# Reading an Acidic Helical Site: a Nanobody Against a YhbY Family Protein

## The site and the starting design

The target is a YhbY family RNA-binding protein from a Tissierellia bacterium, and the binder is a nanobody. The site poses a mixed chemical problem. Target acids E30, D37, D41, E67 and E70 surround the less polar Y33, A34, A68 and L69, while the bases K38 and R85 sit close by. A binder has to satisfy the charges without giving up its packing.

Target sequence: MISGKDRSYLKGLAHNLQPLLHIGKNGLSESFYAEADKILDDHELVKFAILDAADLKAKPTANQVAEALEAEFIQAVGKKFVLYRRSRTLSAADRIRLP

Starting nanobody: QVQLQESGGGLVQAGGSLRLSCAASGTTSRFLLQGWYRQAPGKERELVAGIFRSGATLYADSVKSRFTISRDNAKNTVYLQMNSLKPEDTAVYYCAARVSPRSEYEYWGQGTQVTVSS

Residues are numbered sequentially along each chain. Poses and outcomes alike are computed from modelled interfaces, not measured by experiment, so whether any of these designs really binds is unknown.

In the starting model, binder F52 and L58 pack against the target's helices, R98 pairs with E30, R53 with E70, and R102 with D41 and D42. This design is the first current lead.

## CDR1 and CDR2 over the helices

Q: Binder L32, in CDR1, packs on target D37 and L69. What does L to R at position 32 do?

A: It is expected to hurt, so the current lead stays. The leucine's packing is lost, and the model settles on no clear bound arrangement. An arginine might be expected to suit D37, so the contacts alone don't explain the result.

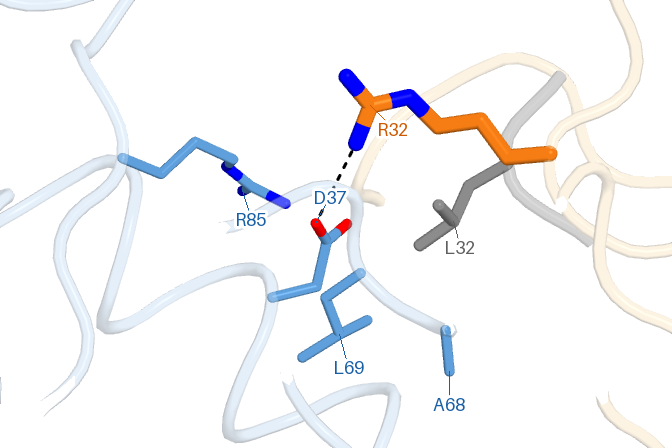
L32R in close-up, with the old side chain gray, the new one orange and target residues D37, A68, L69 and R85 blue. Dashes in these pictures mark polar contacts in a single prediction; the text follows the consensus of the predictions, so the two can differ.

Q: The same leucine can instead become aromatic. How does L to F at position 32 fare?

A: This substitution ranks lower than the current lead and is dropped. Phenylalanine keeps the greasy character but is larger, and its pose is uncertain. Perhaps the extra bulk fits poorly beside D37 and L69.

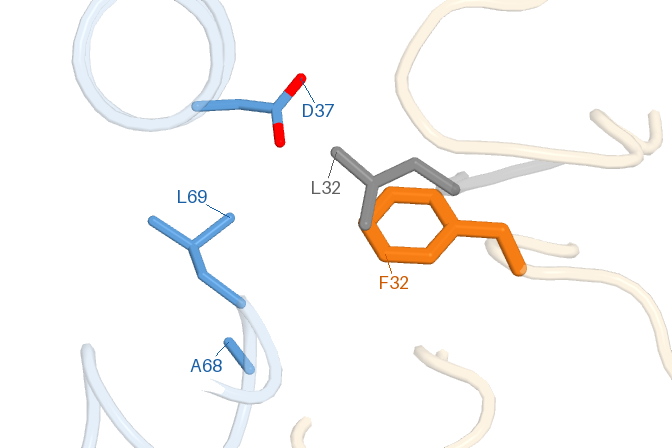
L32F in close-up, with target residues D37, A68 and L69.

Q: Binder F52, in CDR2, packs on target Y33 and A68. What follows from F to K at position 52?

A: The predicted interface gets worse, and F52 stays. Lysine swaps an aromatic ring for a flexible charged chain, with no reliable new contacts in the model. The likely reason is the loss of nonpolar packing against Y33 and A68.

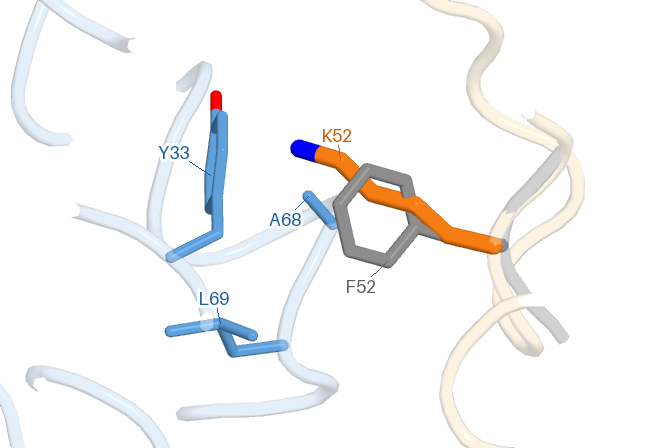
F52K laid onto the earlier design's pose, with target residues Y33, A68 and L69.

Q: Binder L58, also in CDR2, packs on target E30 and Y33. Does L to F at position 58 help or hurt?

A: It is expected to hurt, and the current lead is unchanged. Although Y33 is aromatic, a ring at position 58 gives no dependable pose. Phenylalanine may simply be too large for this spot.

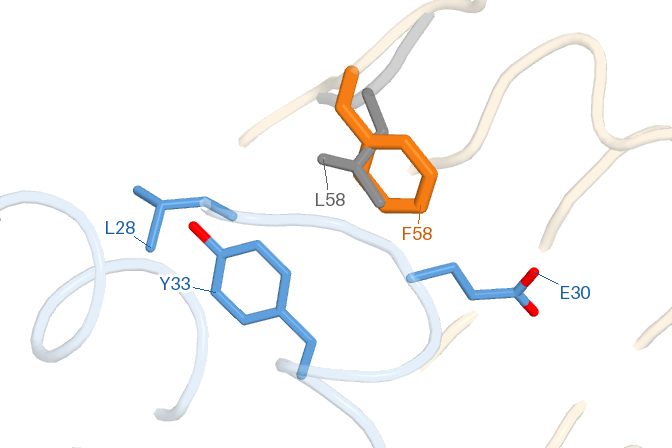
L58F laid onto the earlier design's pose, with target residues L28, E30 and Y33.

Q: Binder L33, in CDR1, only grazes target E30. What does L to R at position 33 do?

A: The variant ranks lower, so L33 remains. Arginine could in principle pair with the acid E30, but the model shows no trustworthy arrangement in which it does. The contacts give no clear reason for the loss.

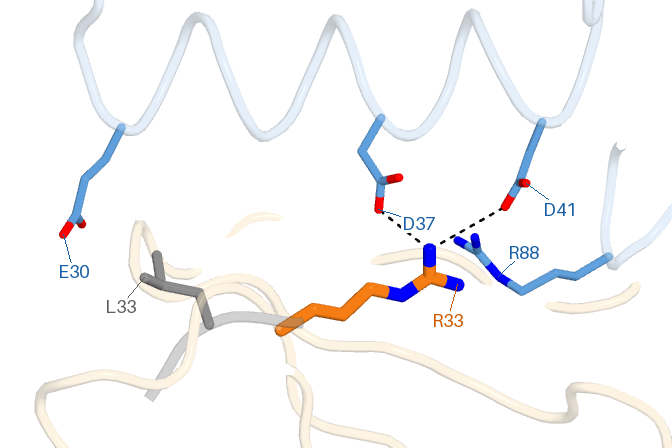
L33R in close-up, with target residues E30, D37, D41 and R88.

Q: The side chain of binder S54, in CDR2, hydrogen-bonds to the backbone of target E67. What is the effect of S to N at position 54?

A: This step goes backwards, and serine is kept. Asparagine is also polar and uncharged, yet the model no longer places the loop with confidence. The slightly larger side chain may not preserve serine's hydrogen bond.

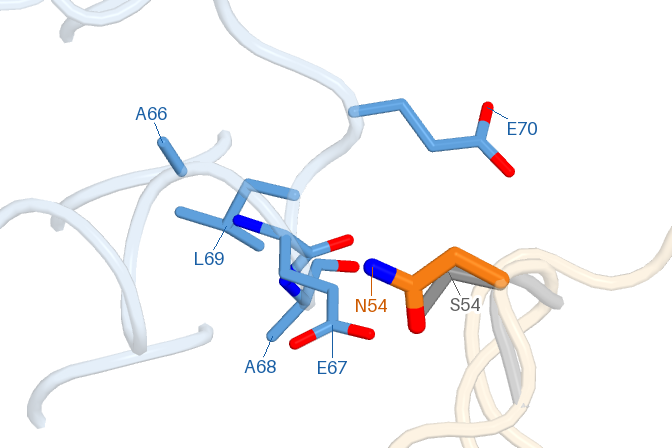
S54N laid onto the earlier design's pose, with target residues A66, E67, A68, L69 and E70.

Q: Position 58 can also be trimmed. How does L to V at position 58 compare?

A: It ranks lower than the current lead, which keeps L58. Valine is nonpolar like leucine but smaller, and the packing on E30 and Y33 is no longer reliably modelled. Lost reach is a plausible cause.

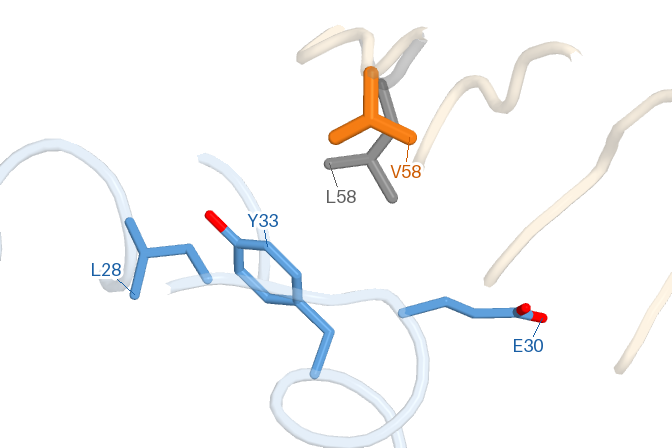
L58V laid onto the earlier design's pose, with target residues L28, E30 and Y33.

Q: Back in CDR1, what does L to T at position 32 do beside target D37 and L69?

A: The substitution is expected to hurt and isn't carried forward. Threonine is smaller and more polar than leucine, and no clear pose emerges. It probably offers too little nonpolar surface to replace the original packing.

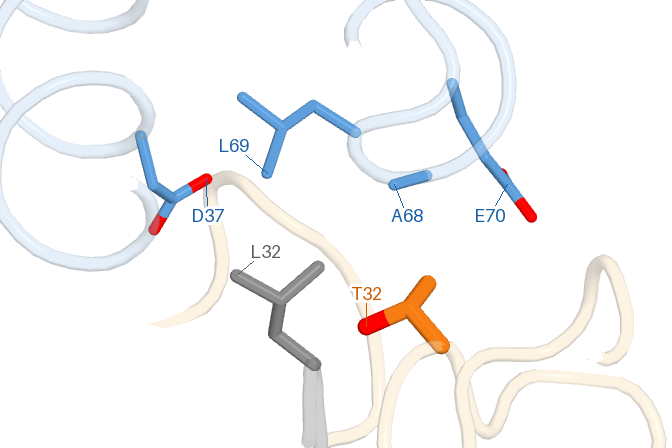
L32T in close-up, with target residues D37, A68, L69 and E70.

## CDR3 by D41 and CDR2 by E70

Q: Binder R102, in CDR3, forms salt bridges with target D41 and D42, though K38 is also near. What happens with R to E at position 102?

A: The design ranks lower, and R102 stays. Glutamate cannot form those salt bridges, and the modelled pose becomes unreliable. Placing an acid among acids likely replaces attraction with repulsion.

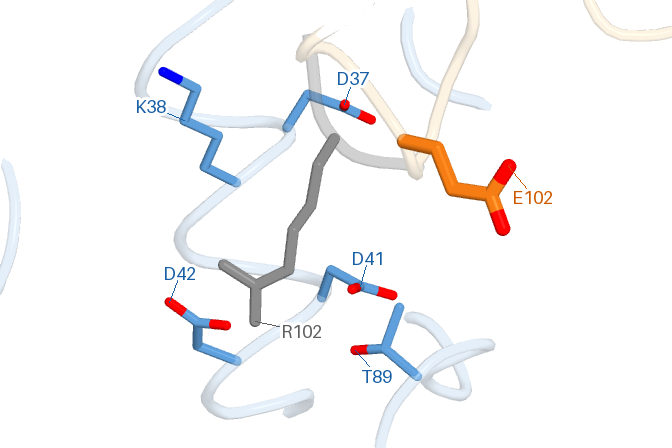
R102E in close-up, with target residues D37, K38, D41, D42 and T89.

Q: Position 54 can carry a charge as well. What does S to R at position 54 do near target E67 and E70?

A: It is expected to help by a large margin, and it becomes the current lead. Arginine packs on E67 and E70 and forms a salt bridge with E70, whereas serine had only its hydrogen bond to the E67 backbone. The gain comes despite the loss of R102's salt bridge with D42, and a long, positive side chain plausibly suits this acidic edge.

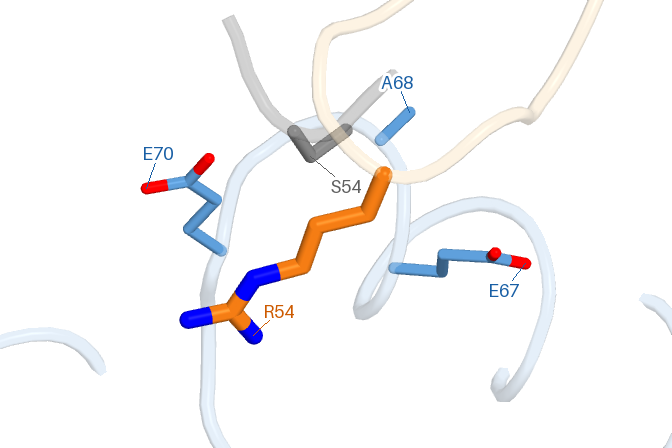
S54R in close-up, with target residues E67, A68 and E70.

Q: Binder S103, in CDR3, has no steady contact with the target. What does S to D at position 103 change?

A: Almost nothing: the variant ranks about level with the current lead, which is kept. Aspartate makes no steady contact either, which fits the flat result.

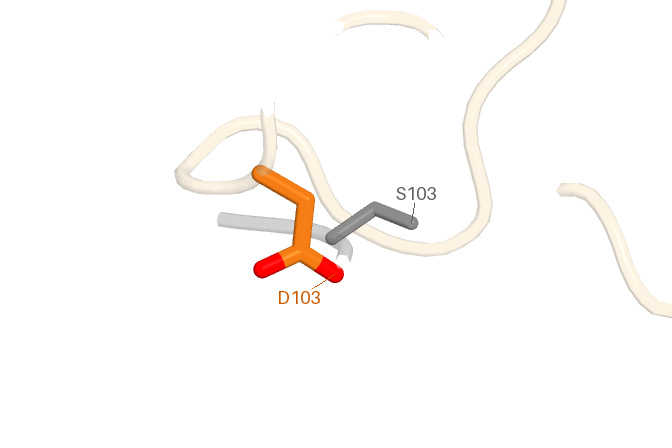
S103D in close-up, with no target residue near enough to be drawn.

Q: The current lead has R54 at target E67 and E70. How does R to Y at position 54 fare?

A: It is expected to hurt badly, so R54 is retained. Tyrosine is large and can pack, but it has no positive charge to pair with E70, and the model loses a confident pose. The missing charge is the likeliest reason.

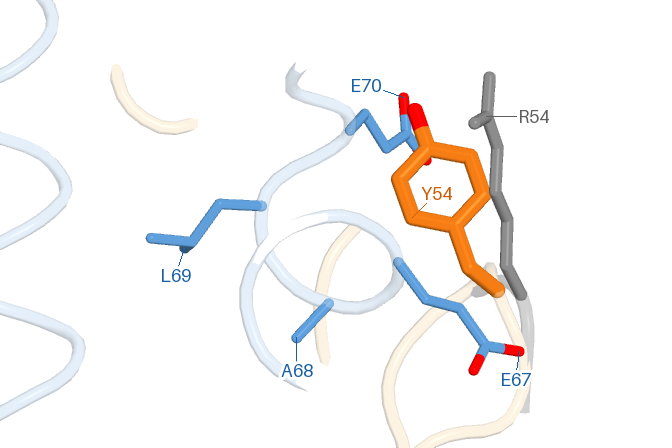
R54Y laid onto the earlier design's pose, with target residues E67, A68, L69 and E70.

## All three loops around D37 and E67

Q: With R54 in place, binder L32 packs on target E70. What does L to R at position 32 do in this setting?

A: Now it ranks far higher, and R32 joins R54 in the current lead. R32 forms a salt bridge with D37, although it also sits near the like-charged R85. The same substitution ranked lower when position 54 was serine, so its value seems to depend on the surrounding design. Why the setting matters so much isn't clear from the contacts.

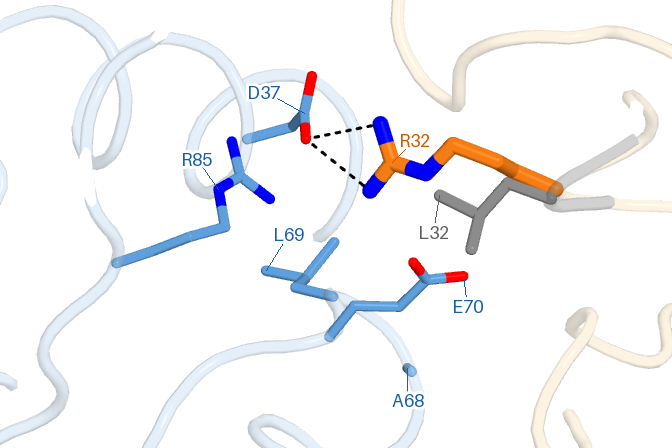
L32R at CDR1 in close-up, with target residues D37, A68, L69, E70 and R85.

Q: Binder A56, in CDR2, packs on target E67 and A68. What is the result of A to N at position 56?

A: The outcome is much worse, and alanine stays. Asparagine touches the same two residues, but the backbone hydrogen bond from T57 to Q64 disappears, as does R102's packing on A34 and D37. The bulkier, more polar side chain may disturb a snug fit.

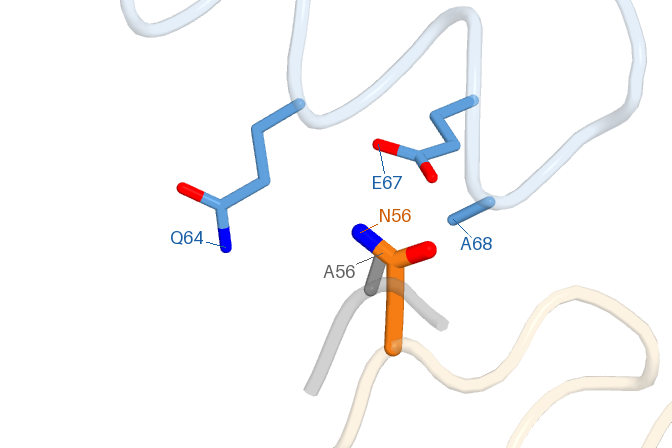
A56N in close-up, with target residues Q64, E67 and A68.

Q: Position 58 now packs on target Y33. Does L to I at position 58 matter?

A: Hardly, since it ranks about the same and L58 is kept. Isoleucine still packs on Y33 and adds contacts with S29 and E30, without a predicted benefit. The two side chains are similar in size and greasiness, which probably explains the tie.

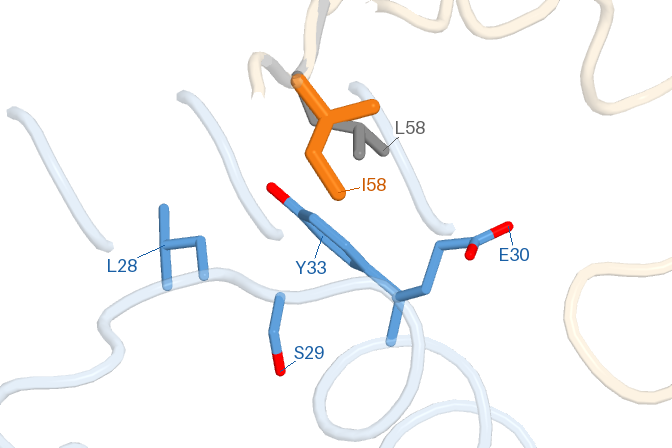
L58I in close-up, with target residues L28, S29, E30 and Y33.

Q: Binder P101, in CDR3, packs on target Y33 and D37. What does P to L at position 101 do?

A: It is expected to help, and L101 joins R54 and R32 in the current lead. Yet leucine packs on D37 only, so the listed contacts don't account for the gain. Replacing the rigid proline may let the loop settle better, but that is a guess.

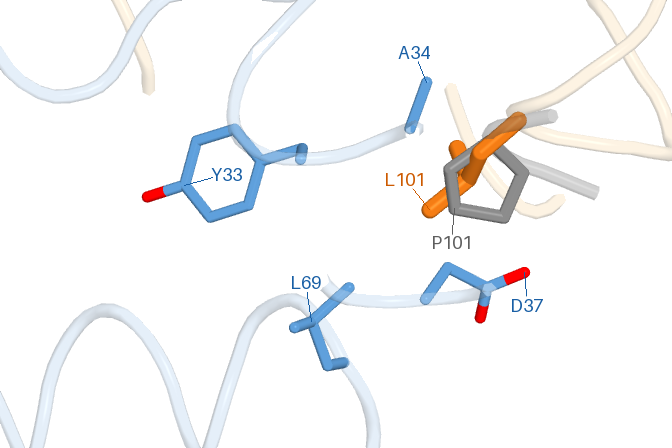
P101L in close-up, with target residues Y33, A34, D37 and L69.

Q: In this design R54 packs on target E70. What happens with R to S at position 54, a return to the original residue?

A: The design ranks lower, so R54 stays. Serine regains its hydrogen bond to the E67 backbone and packs on E67, but contact with E70 goes, along with T57's backbone hydrogen bond to Q64. Serine is probably too short and lacks the charge to serve E70.

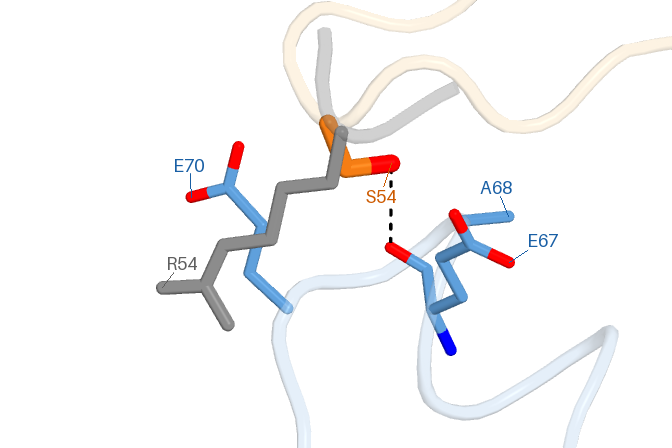
R54S in close-up, with target residues E67, A68 and E70.

Q: Next door, binder G55 only brushes target E67. How does G to L at position 55 fare?

A: It is expected to hurt, and glycine remains. Leucine also merely brushes E67, so the added bulk earns no real packing. The contacts don't show why the result is worse rather than neutral.

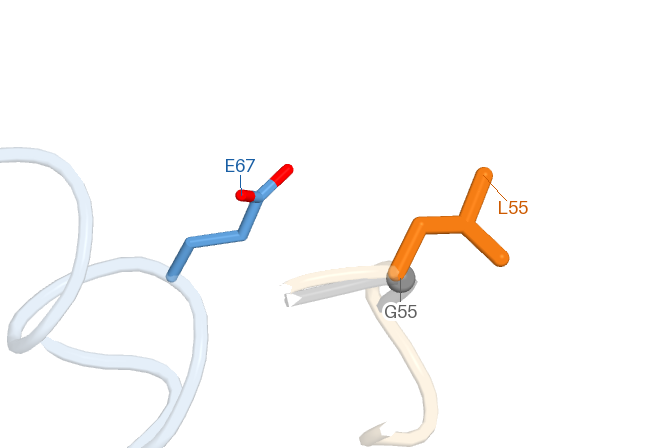
G55L in close-up, with target residue E67.

Q: A56 still packs on target E67 and A68. Does A to K at position 56 gain from the nearby acid?

A: No, it ranks lower, and A56 is kept. Lysine packs on Q64 and E67 but gives up A68, and no salt bridge with E67 appears. As with asparagine, a larger polar side chain seems ill suited here.

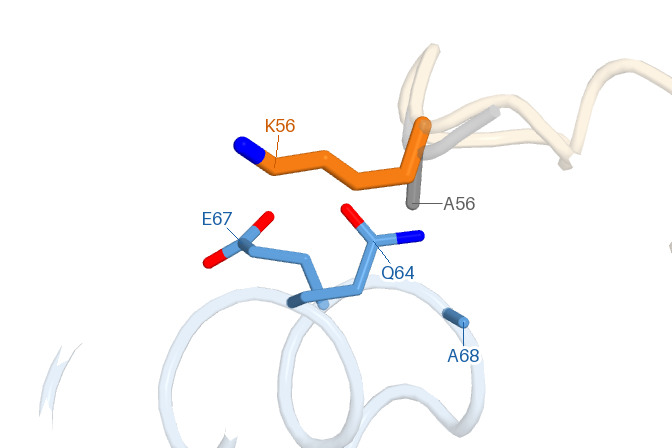
A56K in close-up, with target residues Q64, E67 and A68.

## The complete design

The best design overall carries S54R, L32R and P101L together, and it ranks far above the starting nanobody.

Final nanobody: QVQLQESGGGLVQAGGSLRLSCAASGTTSRFRLQGWYRQAPGKERELVAGIFRRGATLYADSVKSRFTISRDNAKNTVYLQMNSLKPEDTAVYYCAARVSLRSEYEYWGQGTQVTVSS

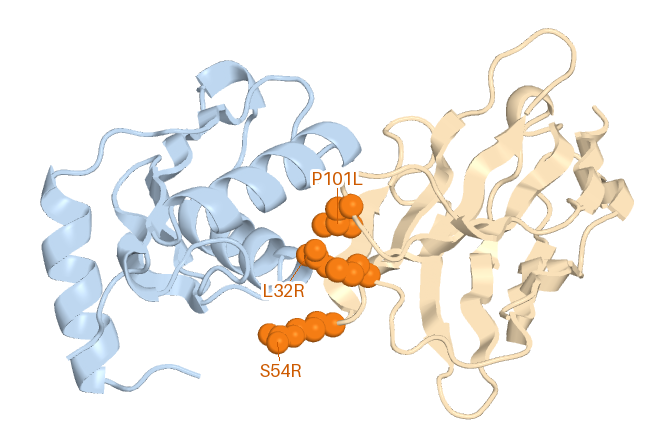
The whole final complex, with the target pale blue, the binder pale orange and the side chains that differ from the start shown as orange spheres.

## What this target wants from a binder

The predictions favor positive charge where the target is acidic, set around a nonpolar core. Position 54 wants arginine near E67 and E70; serine, asparagine and tyrosine all fare worse there. Position 32 favors arginine facing D37, but only once R54 is present, since on the starting design it hurts. Position 102 should stay basic near D37 and D41, because glutamate is expected to hurt. R98, paired with E30, and R53, paired with E70, also belong to the final predicted interface, though neither is tested by substitution.

The core needs fit more than charge. Position 52 favors phenylalanine over lysine against Y33 and A68. Position 58 suits leucine or isoleucine, while valine and phenylalanine rank lower, though those two were tried only on the starting design. Position 56 favors small alanine, and position 55 favors glycine over leucine. Leucine beats proline at position 101, for reasons the contacts leave open.

What to avoid is an acid facing the target's acids, bulk in the tight stretch at 55 and 56, and the assumption that any arginine near an acid will help: L33R is predicted to fail beside E30.